The target is a DUF4826 domain-containing protein from Alteromonadales.

Target sequence: MTEKLEPLTEEQIQNWAREQFQKANQFLAQEGVLFDSVDTEKSRYLPPLVAIWKIKALDSKVYWVLTGDLPTDFMLASVADDARSALKHFSMSWQIKAENLVQNNASNDESQTAYAKLLADRAERIYLLQERAELWK

Starting nanobody, numbered sequentially like the target: QVQLAESGGGLVQPGGSLRLSCSASGGTGRIEKMGWYRQAPGKQRELVASIIFMDSEYTNYADSVKGRFTISRDNVEKRVYLEMNNLKPEDTAVYYCNARTDSTDYWGQGTQVTVSS

A model of the two together, with the target as the first chain:
Amino acid sequence: MTEKLEPLTEEQIQNWAREQFQKANQFLAQEGVLFDSVDTEKSRYLPPLVAIWKIKALDSKVYWVLTGDLPTDFMLASVADDARSALKHFSMSWQIKAENLVQNNASNDESQTAYAKLLADRAERIYLLQERAELWK
Amino acid sequence: QVQLAESGGGLVQPGGSLRLSCSASGGTGRIEKMGWYRQAPGKQRELVASIIFMDSEYTNYADSVKGRFTISRDNVEKRVYLEMNNLKPEDTAVYYCNARTDSTDYWGQGTQVTVSS
Repeated sequence: MTEKLEPLTEEQIQNWAREQFQKANQFLAQEGVLFDSVDTEKSRYLPPLVAIWKIKALDSKVYWVLTGDLPTDFMLASVADDARSALKHFSMSWQIKAENLVQNNASNDESQTAYAKLLADRAERIYLLQERAELWK
Repeated sequence: QVQLAESGGGLVQPGGSLRLSCSASGGTGRIEKMGWYRQAPGKQRELVASIIFMDSEYTNYADSVKGRFTISRDNVEKRVYLEMNNLKPEDTAVYYCNARTDSTDYWGQGTQVTVSS
């Protein structure tokens, strides 16, 4: 039952968004991608759950970056026309990765199993979010 | 192609400590997991410890090393460490660094750990 949360204040939303942006930039830097600008019109925020950033890097490539209560990930912006479509692509990519982690675990490594479960759970959550048309009007 | 470089092995007395280090270089994929396996003469290679390299920091340890060994990571430097305390003769083995990148497992050349009085 996740629907009984108090509405976030404007300050809480702003702080959350700032934290998510820092997380996105830190993640990109770890991947060798240096931030230049963000497309605020195409980026979408669903606090406190997820933020989908359309970010232009210094190398002129453009990315969708997903942050939130989930693993951070990114993809080239050319694969999806908008944030809703990008979220669907992340969901599908994570379901495939989760299945691979389960099926390719010869050592029965519990850390790998735990990560696969997280990915599968979060893939389902973001799939359901992109299905709710009222969130994307 | 990912290349793994281990260091920190050696000879130590029972009850002693060693710290293993491994760095990953090359390749273009994201590292999903790194870990340490070991193989004593005449035995099968076994998982010692592993750590997820994504945002979530899940760890796993073999029962025989729980409480004595600690795995940690540095995502920026693409490094994994194994702090080995209270070493026992049974810990004597070649220790191999492992990394999983783009669903492929890569292995280091191994570093010898010998626990002997």

However plausible they look, the structures and binding effects described here were computed, not measured.

The first variant was R30L/S50T. The binder's Arg30, in CDR1, lay against target Phe27 and formed salt bridges with Glu31 and Asp73, while Ser50, in CDR2, hydrogen-bonded to target Asp109 and Ser111. Predicted affinity decreased. Leu30 touched Phe27 and Thr72 but had no charge to offer, and Thr50 met Ser111 without hydrogen bonding. Either missing polar interaction could explain the drop.

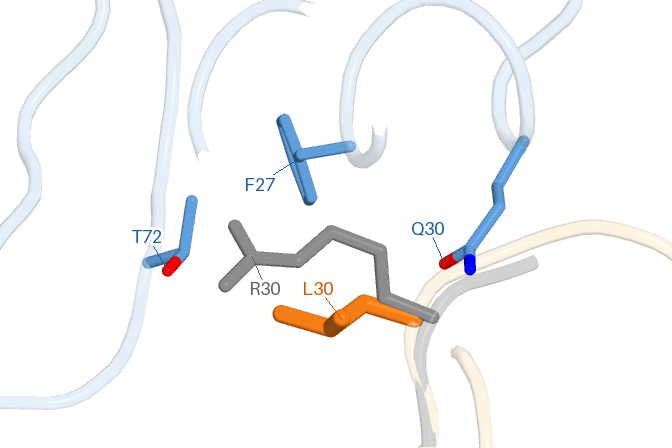
R30L near target Phe27, Gln30 and Thr72, with the old binder overlaid on the new pose (old side chain gray, new orange, target blue). Each close-up shows one of several predicted models, with close polar atoms joined by dashes; the text counts only contacts that most of the models share.

R30Q/D55S paired another swap of that arginine with one at CDR2's Asp55, which rested on target Pro71 and hydrogen-bonded to Thr72. This ranked far lower. The complex could not be modelled reliably, so neither swap could be singled out.

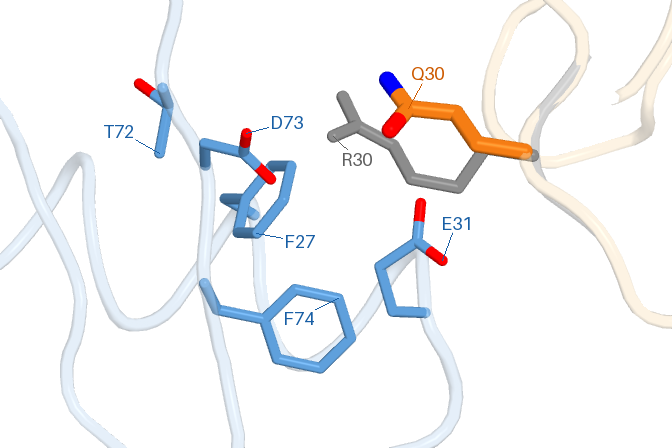
R30Q overlaid on the earlier pose, near target Phe27, Glu31 and Asp73.

In R30Y/Y58D, the arginine changed alongside CDR2's Tyr58, which covered Ser111, Ala114, Tyr115 and Leu118 on a target helix. The result was a large predicted loss, with no dependable structure. Removing the salt bridges and placing a charge on a mostly nonpolar patch were both plausible costs.

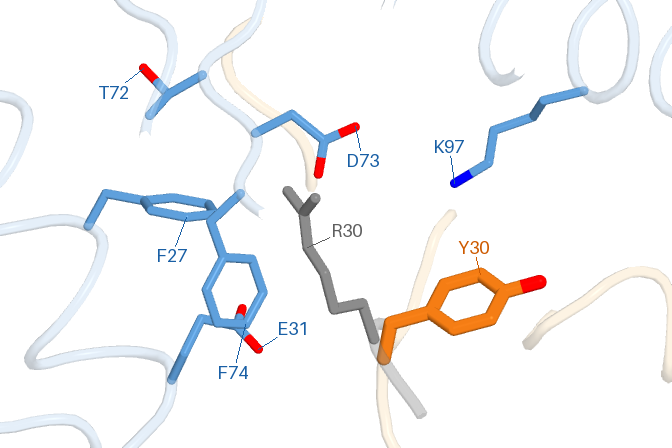
R30Y overlaid on the earlier pose, near target Phe27, Glu31 and Asp73.

Next came E32Q/Y58F/R100E. Besides Tyr58, it altered the binder's Glu32, which grazed target Lys97 and Leu101, and CDR3's Arg100, which hydrogen-bonded to target Asn100. The calculation strongly disfavored it and left the pose uncertain. The charge reversal was the most drastic chemical change, but its share of the loss was unknown.

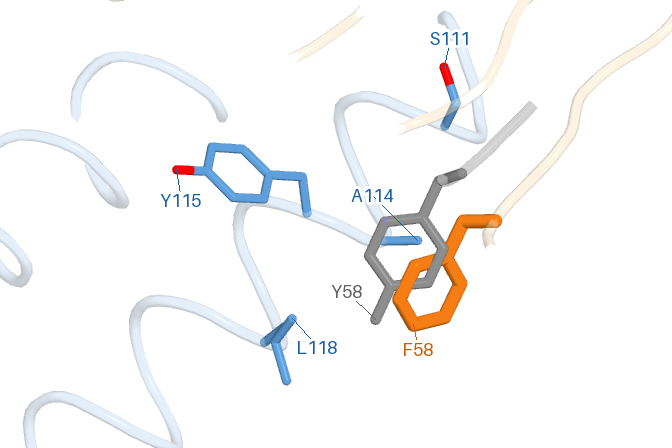
Y58F beside target Ser111, Ala114, Tyr115 and Leu118.

M54E/T104S replaced CDR2's Met54, which leaned on target Tyr115, and CDR3's Thr104, which had no lasting target contact. It ranked higher and became the working design. Glu54 still touched Tyr115 and added a salt bridge to target Lys97, while Ser104 remained unengaged. The new charge pair was the likelier cause, though it was not tested alone.

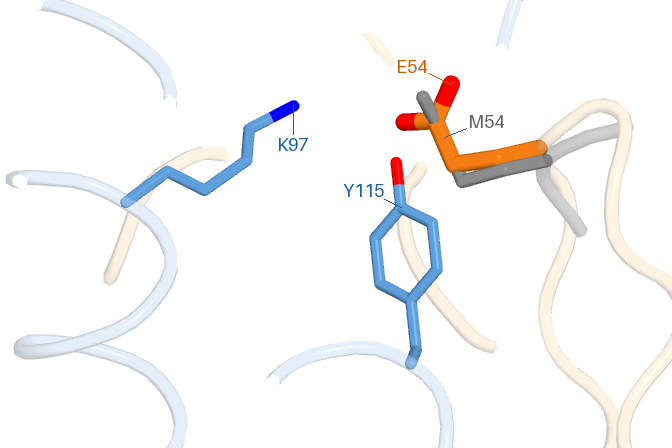
M54E with target Lys97 and Tyr115.

Y58G then removed the binder side chain spanning the target helix from Ser111 to Leu118. Predicted affinity fell sharply, and no trustworthy pose emerged. Glycine probably left that surface uncovered and may also have loosened the binder's backbone.

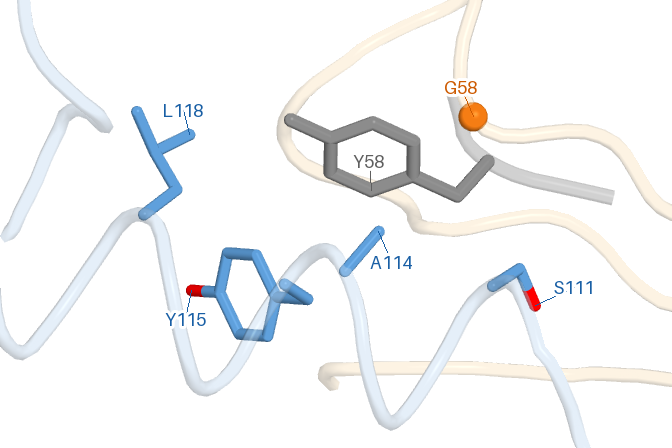
Y58G beside target Ser111, Ala114, Tyr115 and Leu118.

D55Y exchanged the binder aspartate that hydrogen-bonded to target Thr72. The calculation favored it, and it was carried forward. Tyr55 hydrogen-bonded to target Asp69 and lay against Leu70, Pro71 and Leu118, while the binder's Glu54 gained a hydrogen bond to Tyr115. The ring seemed to suit the nonpolar surface between the target's loop and helix.

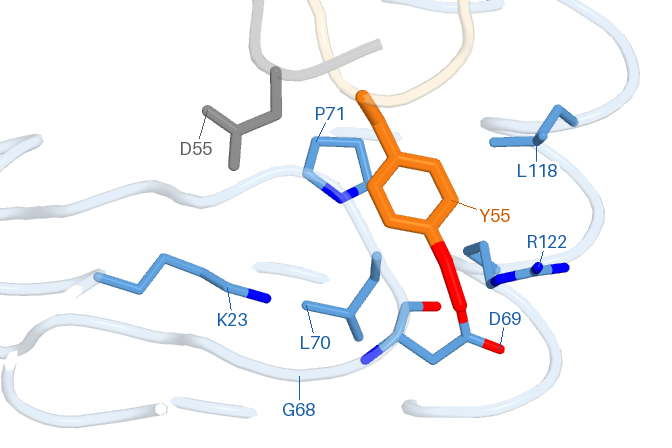
D55Y among target Asp69, Leu70, Pro71 and Leu118.

T28I/Y58L/D102N revisited the helix-covering Tyr58, along with the binder's Thr28 and Asp102, neither of which steadily touched the target. A predicted gain made this the working design. Leu58 kept contact with target Ala114 and Tyr115, Asn102 hydrogen-bonded to target Lys97, and Ile28 stayed unengaged. Tyr55 lost its hold on Asp69. No swap could be credited individually, but position 58 evidently did not require an aromatic ring.

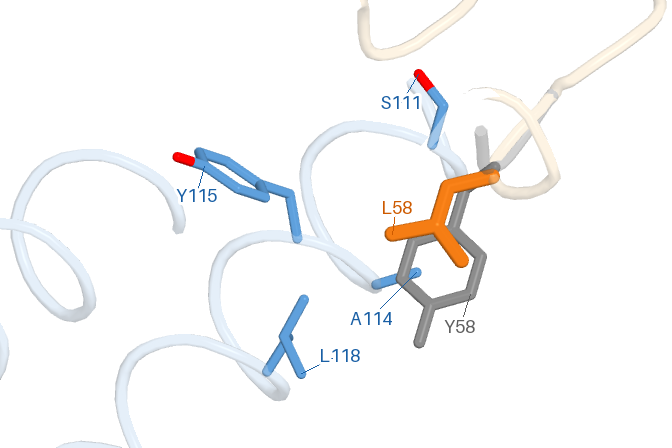
Y58L beside target Ser111, Ala114, Tyr115 and Leu118.

G29P/Y55N changed the binder's Gly29, which brushed target Gln30, and Tyr55, which now hydrogen-bonded to the backbone of target Leu70 and touched Pro71 and Leu118. The variant ranked lower. Pro29 made no lasting contact, and Asn55 reached only target Tyr115. Losing the ring's contacts may have mattered, as may proline's constraint on CDR1.

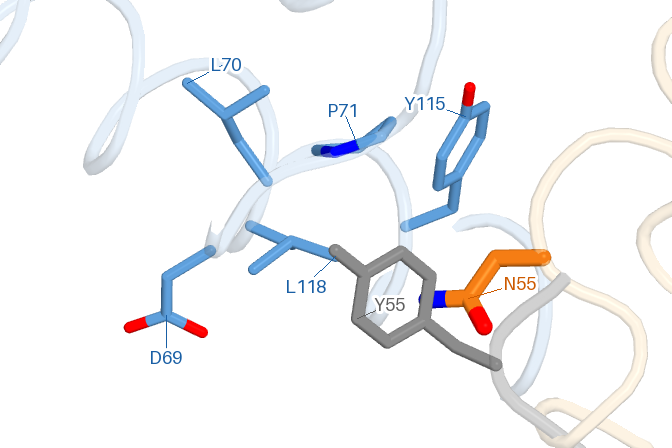
Y55N near target Leu70, Pro71, Tyr115 and Leu118.

With L58G, the binder gave up the leucine resting on target Ala114 and Tyr115. The predicted loss was large. Gly58 only skimmed target Ser111, and the binder's nearby Asn60 lost contact with Glu110. Like the earlier glycine swap, this suggested that the helix needed a substantial side chain against it.

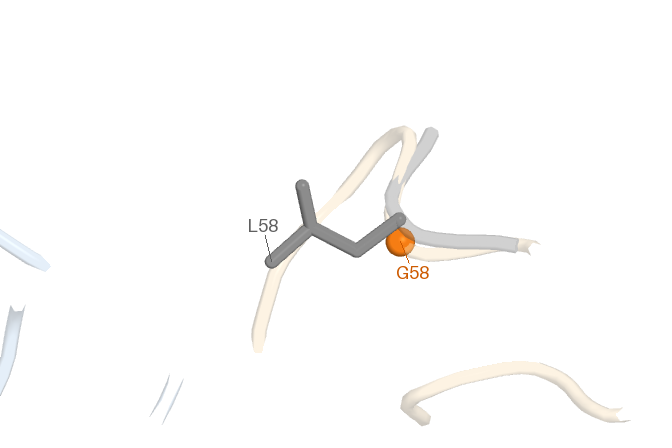
L58G, with the old binder overlaid on the new pose and no target residue close enough to draw.

N102Y replaced the CDR3 asparagine that hydrogen-bonded to target Lys97. Predicted affinity was essentially unchanged, and the working design kept asparagine. Tyr102 lay against target Ile96, Lys97 and Asn100, apparently trading the hydrogen bond for surface contact of similar value.

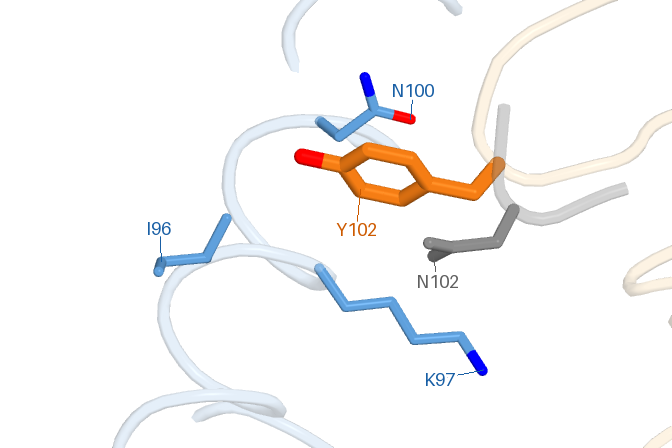
N102Y with target Ile96, Lys97 and Asn100, the old binder overlaid on the new pose.

S50I swapped out the binder serine whose hydroxyl bonded to target Asp109 and Ser111. It ranked far lower and could not be placed with confidence. Isoleucine has no hydroxyl and, like the threonine tried earlier, branches close to the backbone, so this polar site may have had room only for something smaller.

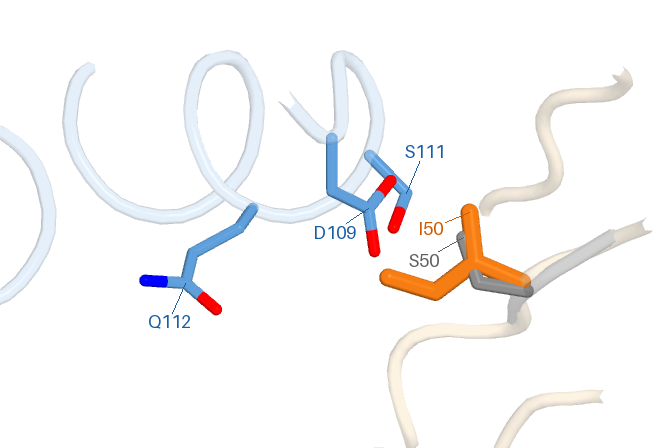
S50I overlaid on the earlier pose, near target Asp109, Ser111 and Gln112.

G29R/E32S/Y55E altered the binder's Gly29 beside target Gln30, Glu32, by now salt-bridged to target Lys97, and Tyr55 against Pro71 and Leu118. It was heavily disfavored by the calculation. No reliable structure was available to separate the causes, although both the salt-bridging charge and the ring were gone.

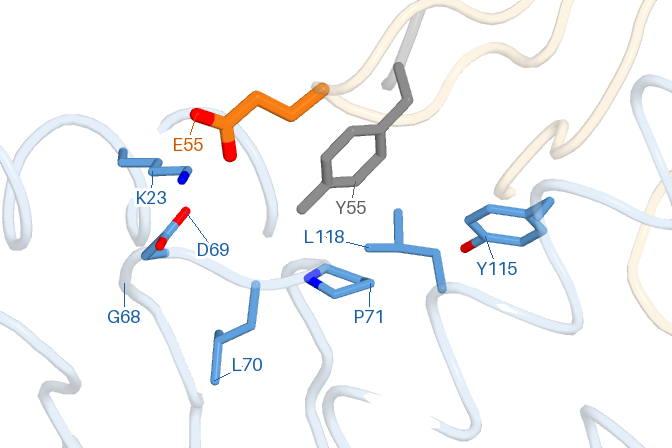
Y55E overlaid on the earlier pose, near target Leu70, Pro71, Tyr115 and Leu118.

E54M/Y55D restored the starting residues at both positions. In the working design, Glu54 touched target Pro71 and hydrogen-bonded to Thr72, with Tyr55 alongside at Leu70, Pro71 and Leu118. Predicted affinity decreased steeply. Met54 returned to target Tyr115, while Asp55 bonded to Thr72 and formed a salt bridge with target Lys23. These contacts apparently could not make up for the glutamate and tyrosine pair.

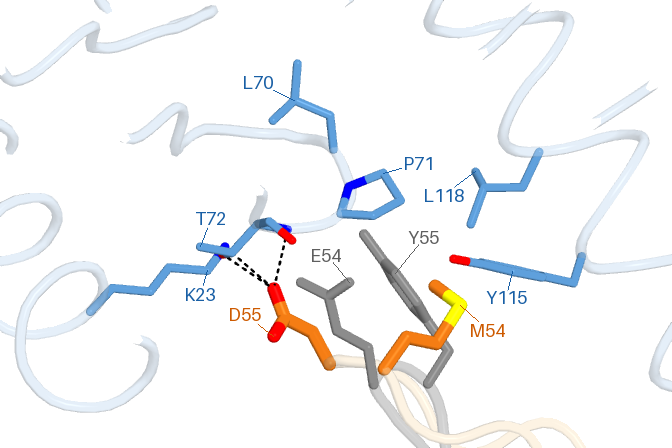
E54M/Y55D near target Lys23, Pro71, Thr72 and Tyr115, with the old binder overlaid on the new pose.

E54F/Y55E changed the same binder pair facing the target's Leu70 to Thr72 loop. It brought a predicted loss. Phe54 met target Phe27, Gln30 and Glu31, and Glu55 touched Pro71, Tyr115 and Leu118. Neither hydrogen-bonded to the loop, and a charge now sat on a largely nonpolar surface, which may explain why reversing the order of acid and ring was no substitute.

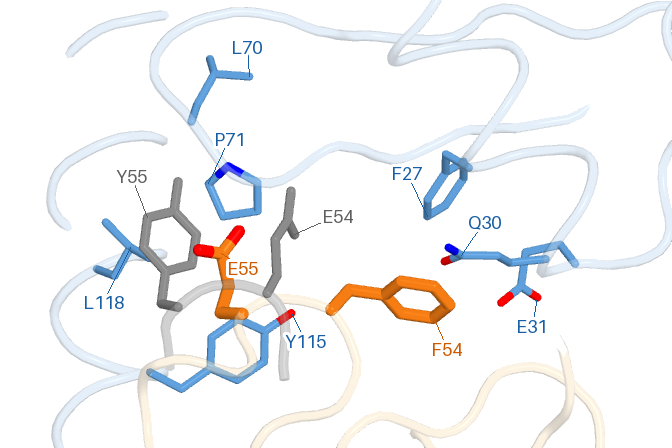
E54F/Y55E among target Phe27, Gln30, Glu31, Pro71, Tyr115 and Leu118.

The best design overall carried T28I/M54E/D55Y/Y58L/D102N/T104S. It ranked far higher than the start, with a confidently predicted interface.

Final sequence: QVQLAESGGGLVQPGGSLRLSCSASGGIGRIEKMGWYRQAPGKQRELVASIIFEYSELTNYADSVKGRFTISRDNVEKRVYLEMNNLKPEDTAVYYCNARTNSSDYWGQGTQVTVSS

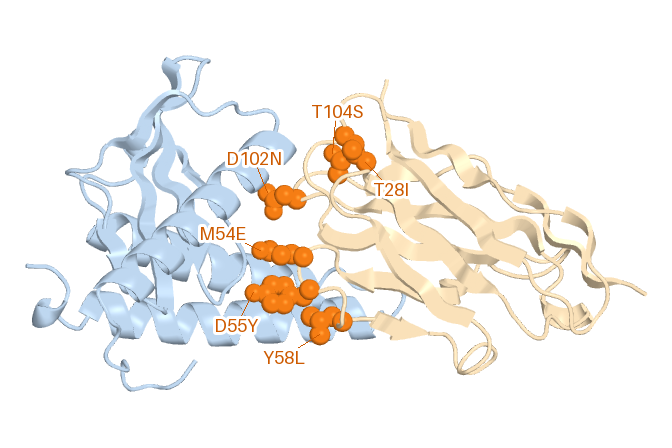
The final complex, with the target pale blue, the binder pale orange and side chains that differ from the start as orange spheres.

Against this target, the predictions favor an interface centered on CDR2. The binder's Glu54 supplies hydrogen bonds to target Thr72, Tyr55 sets a ring against Pro71 and Leu118, and Leu58 and Ile52 provide nonpolar bulk along the helix around Tyr115. Beside these, the calculation prefers a small hydroxyl side chain at binder position 50 for target Asp109 and Ser111. The binder's Lys33 and Asn60 also bond to Asp109, though neither was varied.

In CDR1, the predictions favor keeping Arg30 opposite target Glu31 and Glu32 opposite target Lys97, with the caveat that both were only changed alongside other swaps. Binder position 102 accepts asparagine or tyrosine about equally. The clearest things to avoid are glycine at 58, isoleucine at 50, and giving up the glutamate and tyrosine pair at 54 and 55.